# Substitutions in a minibinder against HypC

The target is the hydrogenase expression/formation protein HypC from Alphaproteobacteria.

Target sequence: MCMGIPMKVREVGFGYAVCDDRGAERIIDTMLVGEVKQDDWLLVFIDAAREVIAEEDALKIRDALKAVQLAMIGDGNLDHLFADLTNVAPAQSDK

Starting binder sequence: SKREVWKLFKKVLIDIAVVFQLLESEDDDEDVDIILEILQEDKKELEDYIKENADSEEMKKAKESVEIVFKYIFLSIDFAIKNRQ

Modelled complex:
């Protein structure tokens, strides 16, 4: 609920951006981050952007949010997340 | 090894989940501060392990991913704390 959600900017207005939130358009207040460009990624808290972030980072943040959500409900299987860590570490052994 | 990084990282992720559970429940700020201290200790353990074992491209990429997650998750924690009060 109070976590930052990464969203991609589709359109820019004065003091706001129209962003893509998992296929739905949302209007996001951008007054805290200043100028925003089309195709930027924003870290959005509720209805306002707090930071402009890189796309690669946005994808990692999504994995982190999902991992936290799974941990909160007691699901211990996080191995489908963080491909850079899981595809190299747990399946390959130390040899 | 990457297996140890993943074990330590999962421990930190569980700490983070406890923080958000406490922030959603009726508790006081001192309980949140205690858990945040545990989170910092577990975070330091992971960071120390990575520093001692940062000799491969795979460990360098692991370090980068961990750092980005910590940066933005802590922004979320800070926002959630400020918006309780």
């Amino acid at each position: 609920m109070c976590m930052g959600i990464p969203m991609k900017v589709r359109e820019v207005g004065f003091g706001y951006a129209v962003c893509d939130d998992r296929g739905a358009e949302r209007i996001i207040d951008t007054m805290l981050v200043g100028e925003v460009k089309q195709d930027d990624w924003l870290l959005v808290f509720i209805d306002a952007a707090r930071e402009v972030i890189a796309e690669e980072d946005a994808l990692k943040i999504r994995d982190a949010l999902k991992a936290v959500q799974l941990a909160m409900i007691g699901d211990g299987n996080l191995d489908h997340l963080f491909a850079d860590l899981t595809n190299v570490a747990p399946a390959q052994s130390d040899k | 090894s990457k297996r140890e990084v993943w074990k330590l990282f999962k421990k930190v992720l569980i700490d983070i989940a406890v923080v958000f559970q406490l922030l959603e429940s009726e508790d006081d700020d001192e309980d949140v501060d205690i858990i945040l201290e545990i989170l910092q200790e577990d975070k330091k353990e992971l960071e120390d392990y990575i520093k001692e074992n940062a000799d491969s491209e795979e460990m360098k990429k692991a370090k980068e991913s961990v750092e980005i997650v910590f940066k933005y998750i802590f922004l979320s924690i800070d926002f959630a704390i400020k918006n309780r009060q």

All structures and binding outcomes described here are computed predictions, not measurements.

## Design 1: Q21N/I68V

Q: What happens when binder Gln21 (helix 1) and Ile68 (helix 3) are shortened?

A: Predicted binding is improved. Asn21 keeps the hydrogen bond to the backbone of target Met72, while Val68 touches target Lys60 as well as Asp57, possibly a better fit. This design becomes the template, the running best on which later designs are built and judged.

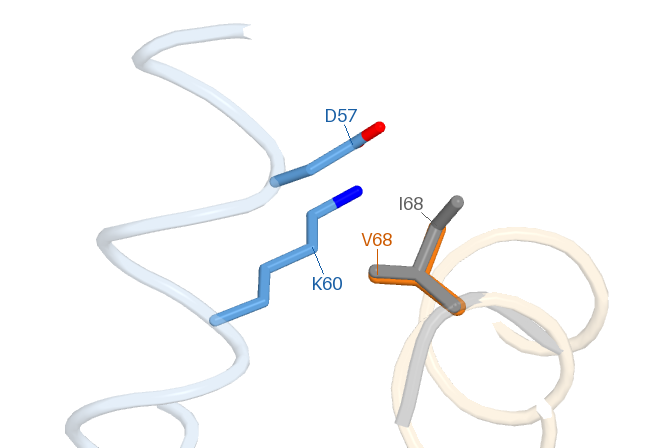
I68V beside target Asp57 and Lys60, with the old side chain gray, the new one orange and target residues blue. The close-ups each come from a single predicted structure, whose polar contacts are dashed; the discussion ignores those that don't recur across predictions.

## Design 2: K2E/S76A/F79N

Q: How do these substitutions near the binder's two ends fare?

A: They are expected to hurt greatly, and the binder cannot be placed reliably. In the template, Ser76 hydrogen-bonds to the backbone of target Gly4, and Phe79 rests against target Cys2, Phe45, Ile46 and Arg50. Losing either could matter, as could reversing Lys2's charge.

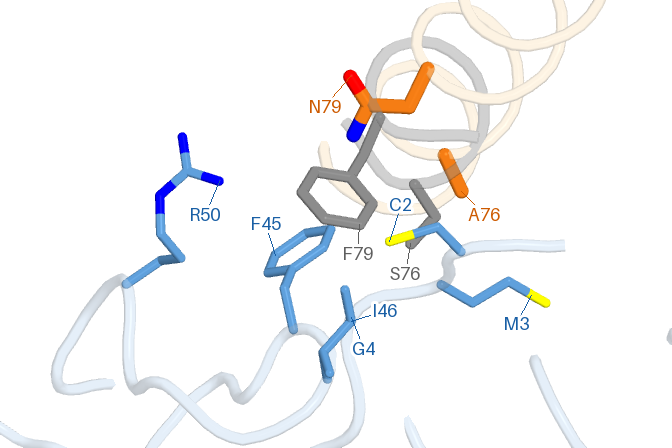
S76A/F79N with target Cys2, Gly4, Phe45 and Arg50.

## Design 3: W6R/F9L

Q: What follows from replacing two aromatic residues in binder helix 1?

A: The modelled interface deteriorates. Trp6 covers target Leu78, Phe82, Leu85 and Thr86; arginine retains only Phe82 of these, though it forms a salt bridge with target Asp79. Leu9 loses target Leu85. The charge pair apparently cannot replace the hydrophobic packing.

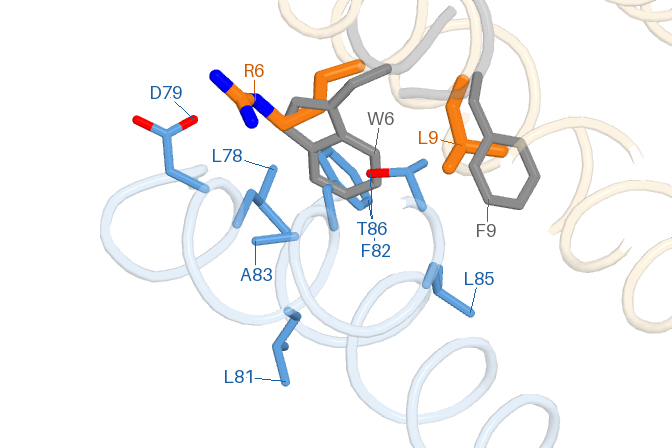
W6R/F9L with target Leu78, Asp79, Phe82 and Leu85.

## Design 4: W6R/I16L

Q: What if Arg6 is paired with leucine further along helix 1?

A: The design underperforms in silico. Leu16 preserves the contact with target Val68, but Arg6 merely grazes target Asp79, making the missing tryptophan the likelier cause.

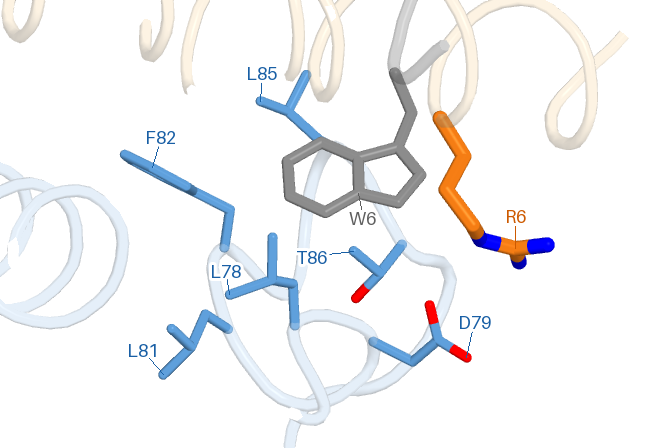
W6R with target Leu78, Asp79, Phe82 and Thr86.

## Design 5: W6R/I14D/A80E

Q: How does Arg6 do alongside new acids in helices 1 and 3?

A: Predicted binding is reduced. Glu80 gains a hydrogen bond to the backbone of target Cys2, but Arg6 and Asp14 hardly engage the target. Each W6R design loses ground, suggesting that this patch prefers tryptophan's broad ring.

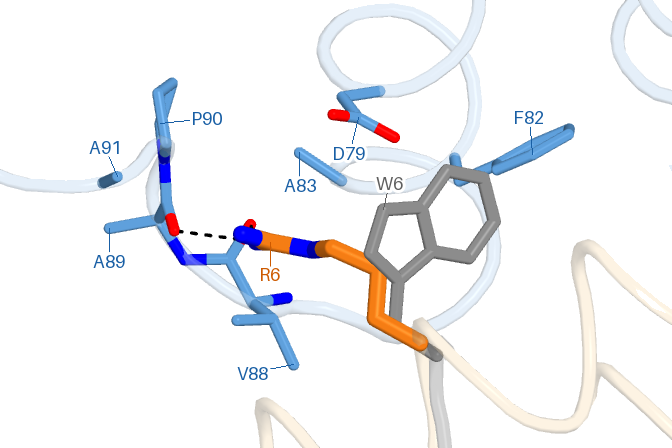
W6R with target Asp79, Phe82 and Ala91.

## Design 6: K2Q/F9V/K71L

Q: What comes of neutralizing two binder lysines and shrinking Phe9?

A: The result is far inferior by the score, with no dependable binding arrangement. The template's Lys2 and Phe9 both touch target Leu85, but there are no reliable new contacts to show which substitution matters.

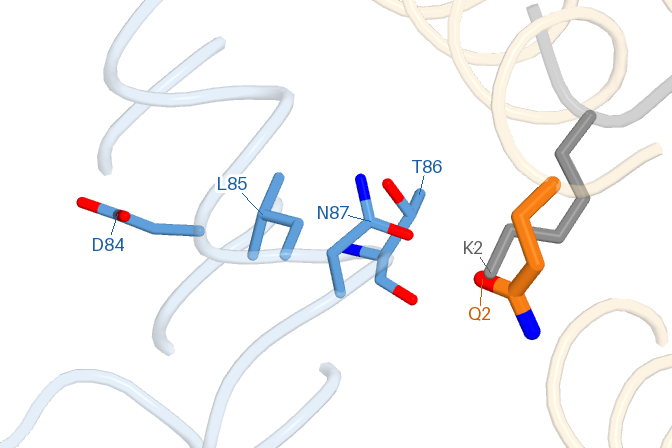
K2Q with target Asp84, Leu85 and Asn87.

## Design 7: I16V/E52K/S65T

Q: What does one substitution in each binder helix do?

A: The modelled interface improves, and all three enter the template. Thr65 keeps a hydrogen bond to target Asp84 and adds packing against target Phe82, plausibly through its extra methyl group. Val16 still meets target Val68, and position 52 makes no lasting contact before or after.

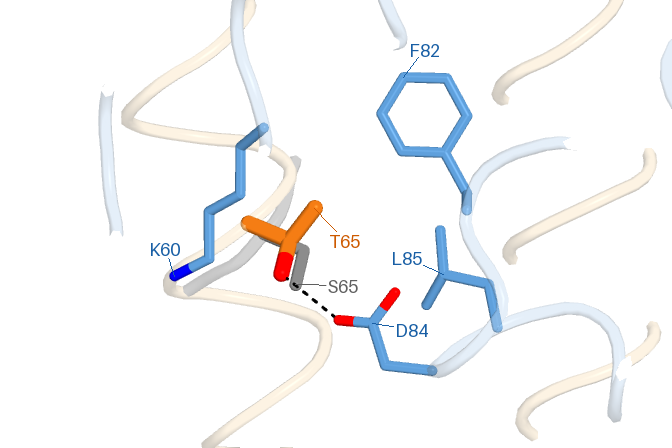
S65T with target Lys60, Phe82 and Asp84.

## Design 8: A17N/K71E

Q: How does the binder respond to an amide in helix 1 and a charge reversal in helix 3?

A: It underperforms in silico. Lys71's salt bridge with target Glu51 gives way to two neighboring acids, which probably repel. Asn17 also loses alanine's contact with target Met72.

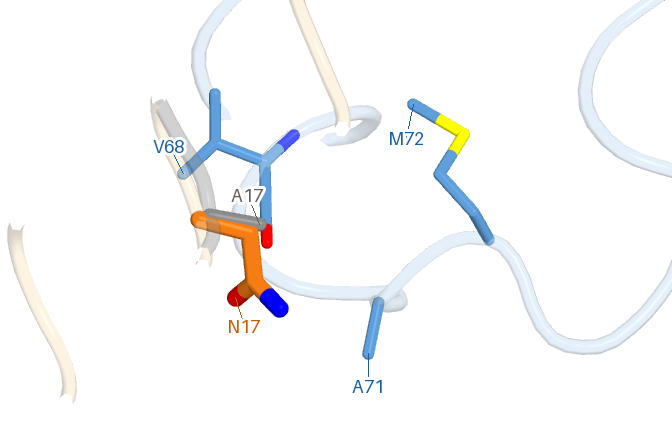
A17N with target Val68, Ala71 and Met72.

## Design 9: K2V/K61R

Q: What if binder Lys2 becomes valine and Lys61, in helix 3, becomes arginine?

A: Predicted binding is essentially unchanged, so the template stays. Val2 still touches target Leu85 but loses hydrogen bonds to target Asp84 and Asn87, which seem dispensable. Arg61, like lysine, only brushes Asp84.

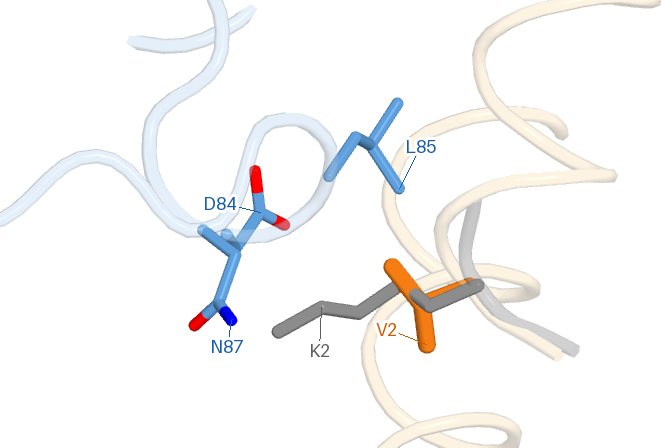
K2V with target Asp84, Leu85 and Asn87.

## Design 10: K2P/F9Q/K61E

Q: What about proline and glutamate at those positions, with glutamine replacing Phe9?

A: The design is about level by the score and is not kept. Gln9 largely releases target Phe82 and Leu85, and Glu61 approaches the like-charged target Asp84. New packing by binder Leu13 and Tyr72 may compensate.

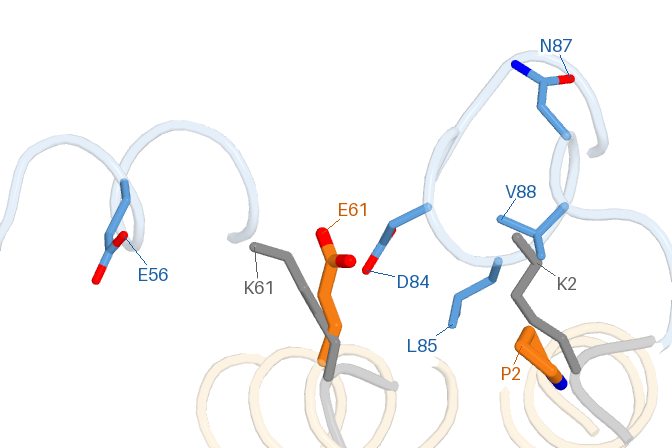
K2P/K61E with target Glu56, Asp84 and Leu85.

## Design 11: N21V/V68Y/F79Y

Q: How do valine in helix 1 and two tyrosines in helix 3 perform?

A: Together they are expected to hurt. Val21 cannot form asparagine's hydrogen bond to target Met72, and Tyr79 loses target Cys2. Tyr68 reaches the same target residues as valine, offering no obvious compensation.

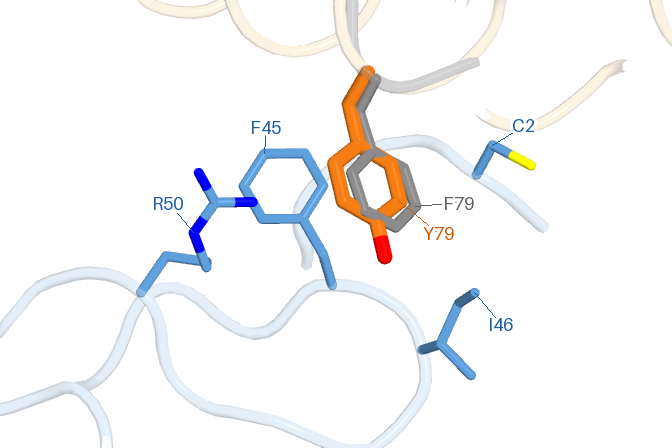
F79Y with target Cys2, Phe45, Ile46 and Arg50.

## Design 12: I14F/K71R

Q: What results from enlarging binder Ile14 (helix 1) and Lys71 (helix 3)?

A: The design outperforms the template in silico and replaces it. Ile14 scarcely reaches target Ala71, whereas Phe14 lies against Ala71, Gly76 and Leu78. Arg71 preserves the salt bridge with target Glu51, so the added nonpolar packing is the likelier explanation.

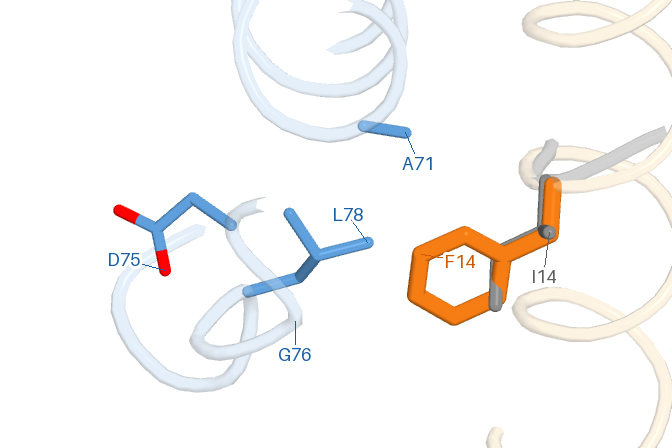
I14F with target Ala71, Gly76 and Leu78.

## Design 13: L13I/I73F/N83Q

Q: What happens with shifted branching in helix 1 and two larger residues in helix 3?

A: Predicted binding is improved, and all three join the template. Each position previously made little contact. Now Ile13 meets target Ala67 and Val68, Phe73 meets target Met3, Ala64 and Val68, and Gln83 reaches target Cys2. Any of them may help by filling unused space.

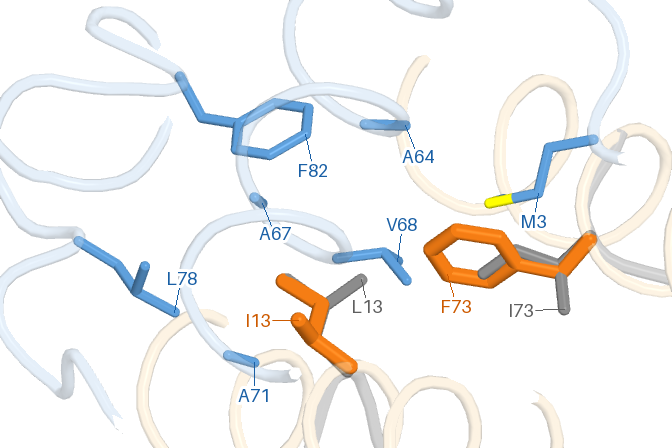
L13I/I73F with target Met3, Ala64, Ala67 and Val68.

## Design 14: F73M/F79R

Q: How do flexible side chains compare with two phenylalanines in helix 3?

A: They are inferior by the score. Met73 gives up most of the ring's packing. Arg79 loses target Cys2 and Ile46 and brings a positive charge beside target Arg50, probably an additional cost.

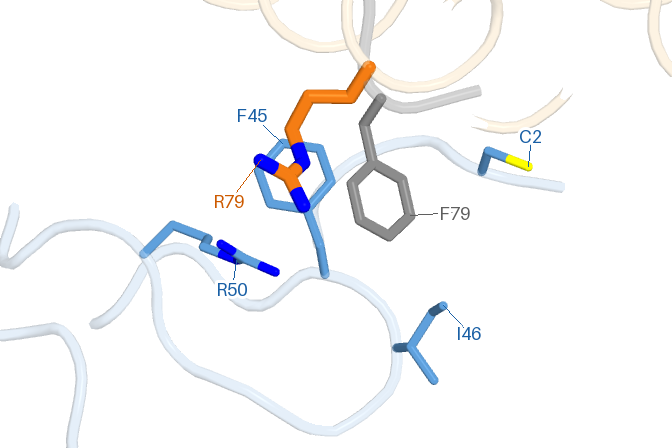
F79R with target Cys2, Phe45, Ile46 and Arg50.

## Design 15: F14V/F79L

Q: What if binder Phe14 and Phe79 become smaller but stay hydrophobic?

A: The modelled interface deteriorates sharply. Val14 has no persistent target contact, and Leu79 keeps target Phe45 and Arg50 but loses Cys2 and Ile46. Reach and shape appear to matter beyond hydrophobicity.

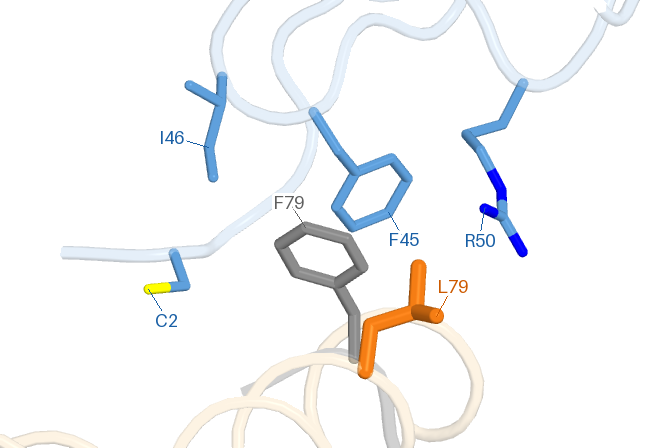
F79L with target Cys2, Phe45, Ile46 and Arg50.

## Design 16: F9Y/A62N/S76A

Q: What is the effect of adding polar groups at binder positions 9 and 62 while removing Ser76's hydroxyl?

A: Predicted binding is reduced. Tyr9 and Asn62 both gain contact with target Thr86, but Ala76 loses the hydrogen bond to target Gly4 and most packing against Met3. Those losses may outweigh the gains.

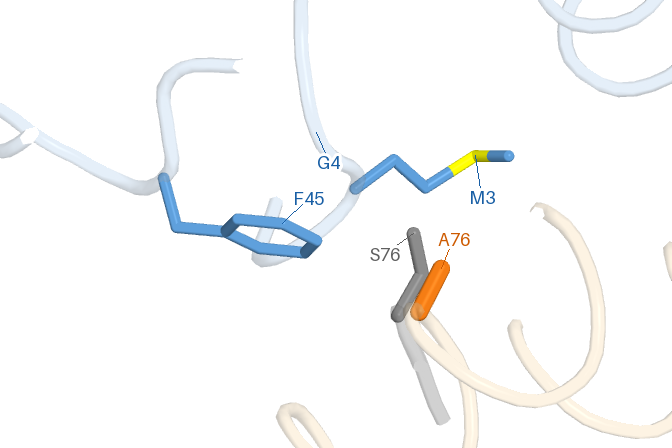
S76A with target Met3, Gly4 and Phe45.

## Design 17: F9Y/S76W

Q: And if Tyr9 accompanies tryptophan at binder position 76?

A: The design underperforms heavily in silico. Trp76 still hydrogen-bonds to target Gly4 and touches more of the target, so its contacts do not explain the drop. Its bulk may shift the binder, since Tyr9 and Thr65 both lose target Phe82.

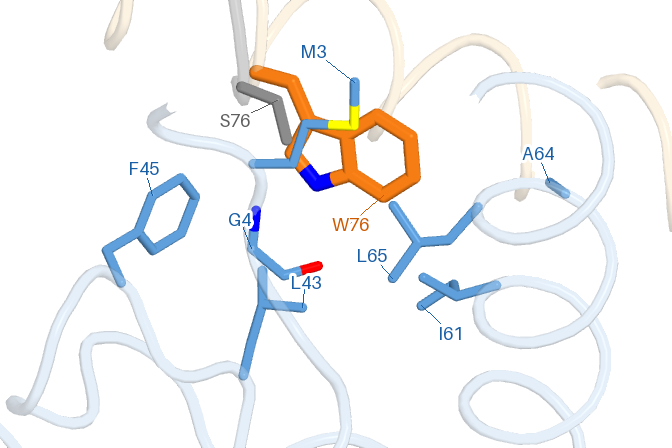
S76W with target Met3, Gly4, Phe45, Ile61 and Leu65.

## Design 18: K61N/T65E/F79I

Q: How do these three substitutions along helix 3 fare?

A: They are expected to hurt. Asn61 loses the salt bridge that Lys61 makes with target Glu56 in this template. Glu65 leaves target Phe82 and puts negative charge near Asp84, while Ile79 loses target Cys2 and Ile46. Each could contribute.

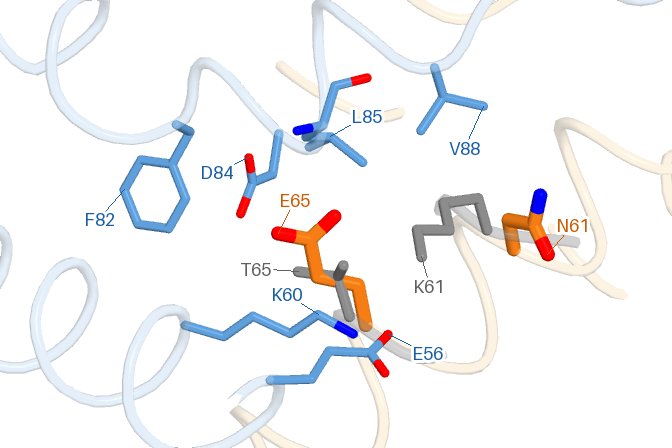
K61N/T65E with target Glu56, Lys60, Phe82 and Asp84.

## Design 19: S76L/F79Y

Q: What follows from enlarging binder Ser76 and Phe79, one helical turn apart?

A: Predicted binding is greatly reduced. Leu76 loses the hydrogen bond to target Gly4, and Tyr79 loses target Ile46 and Arg50. Binder Tyr72 and Phe73 also separate from target Met3, suggesting crowding near the target's N-terminus.

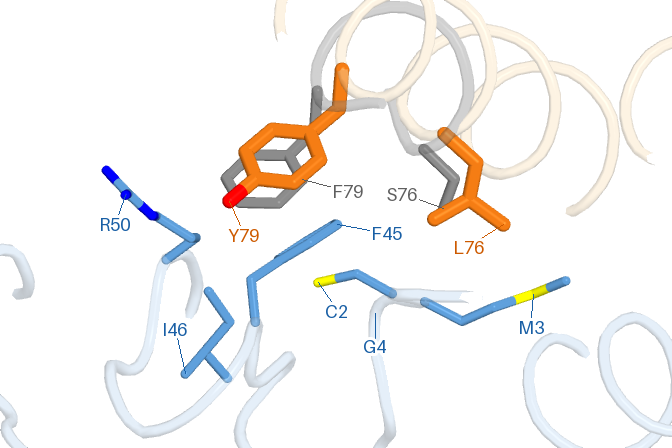
S76L/F79Y with target Met3, Gly4, Phe45, Ile46 and Arg50.

## The final design

Design 13 is the best overall, far superior to the start by the score. It carries L13I/I14F/I16V/Q21N/E52K/S65T/I68V/K71R/I73F/N83Q.

Final binder sequence: SKREVWKLFKKVIFDVAVVFNLLESEDDDEDVDIILEILQEDKKELEDYIKKNADSEEMKKAKETVEVVFRYFFLSIDFAIKQRQ

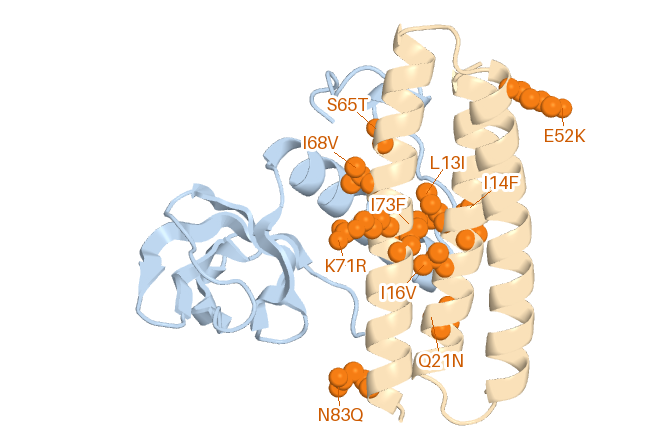
The final complex, with the target pale blue, the binder pale orange and side chains that differ from the start as orange spheres.

## What HypC wants from a binder

The predictions favor a broad hydrophobic face on binder helices 1 and 3, supported by a few polar contacts. Because substitutions come in groups, preferences at single positions are inferences.

On helix 1, they favor large aromatics: Trp6 against target Leu78, Phe82 and Leu85, and Phe14 against target Ala71, Gly76 and Leu78. Smaller nonpolar residues at 13, 16 and 17 suit the target helix around Val68, with Asn21 bonding to the backbone of target Met72.

On helix 3, they favor Tyr72 and Phe73 near target Met3 and Ala64, and Phe79 spanning target Cys2, Phe45, Ile46 and Arg50. Position 76 suits a small hydrogen-bonding serine, 65 a threonine, and 71 a positive charge facing target Glu51. Binder positions 2 and 61 appear more tolerant.

The predictions disfavor arginine in place of Trp6, an acid at 71, and every tested combination that replaces Ser76 or Phe79, even when the new side chain touches more of the target.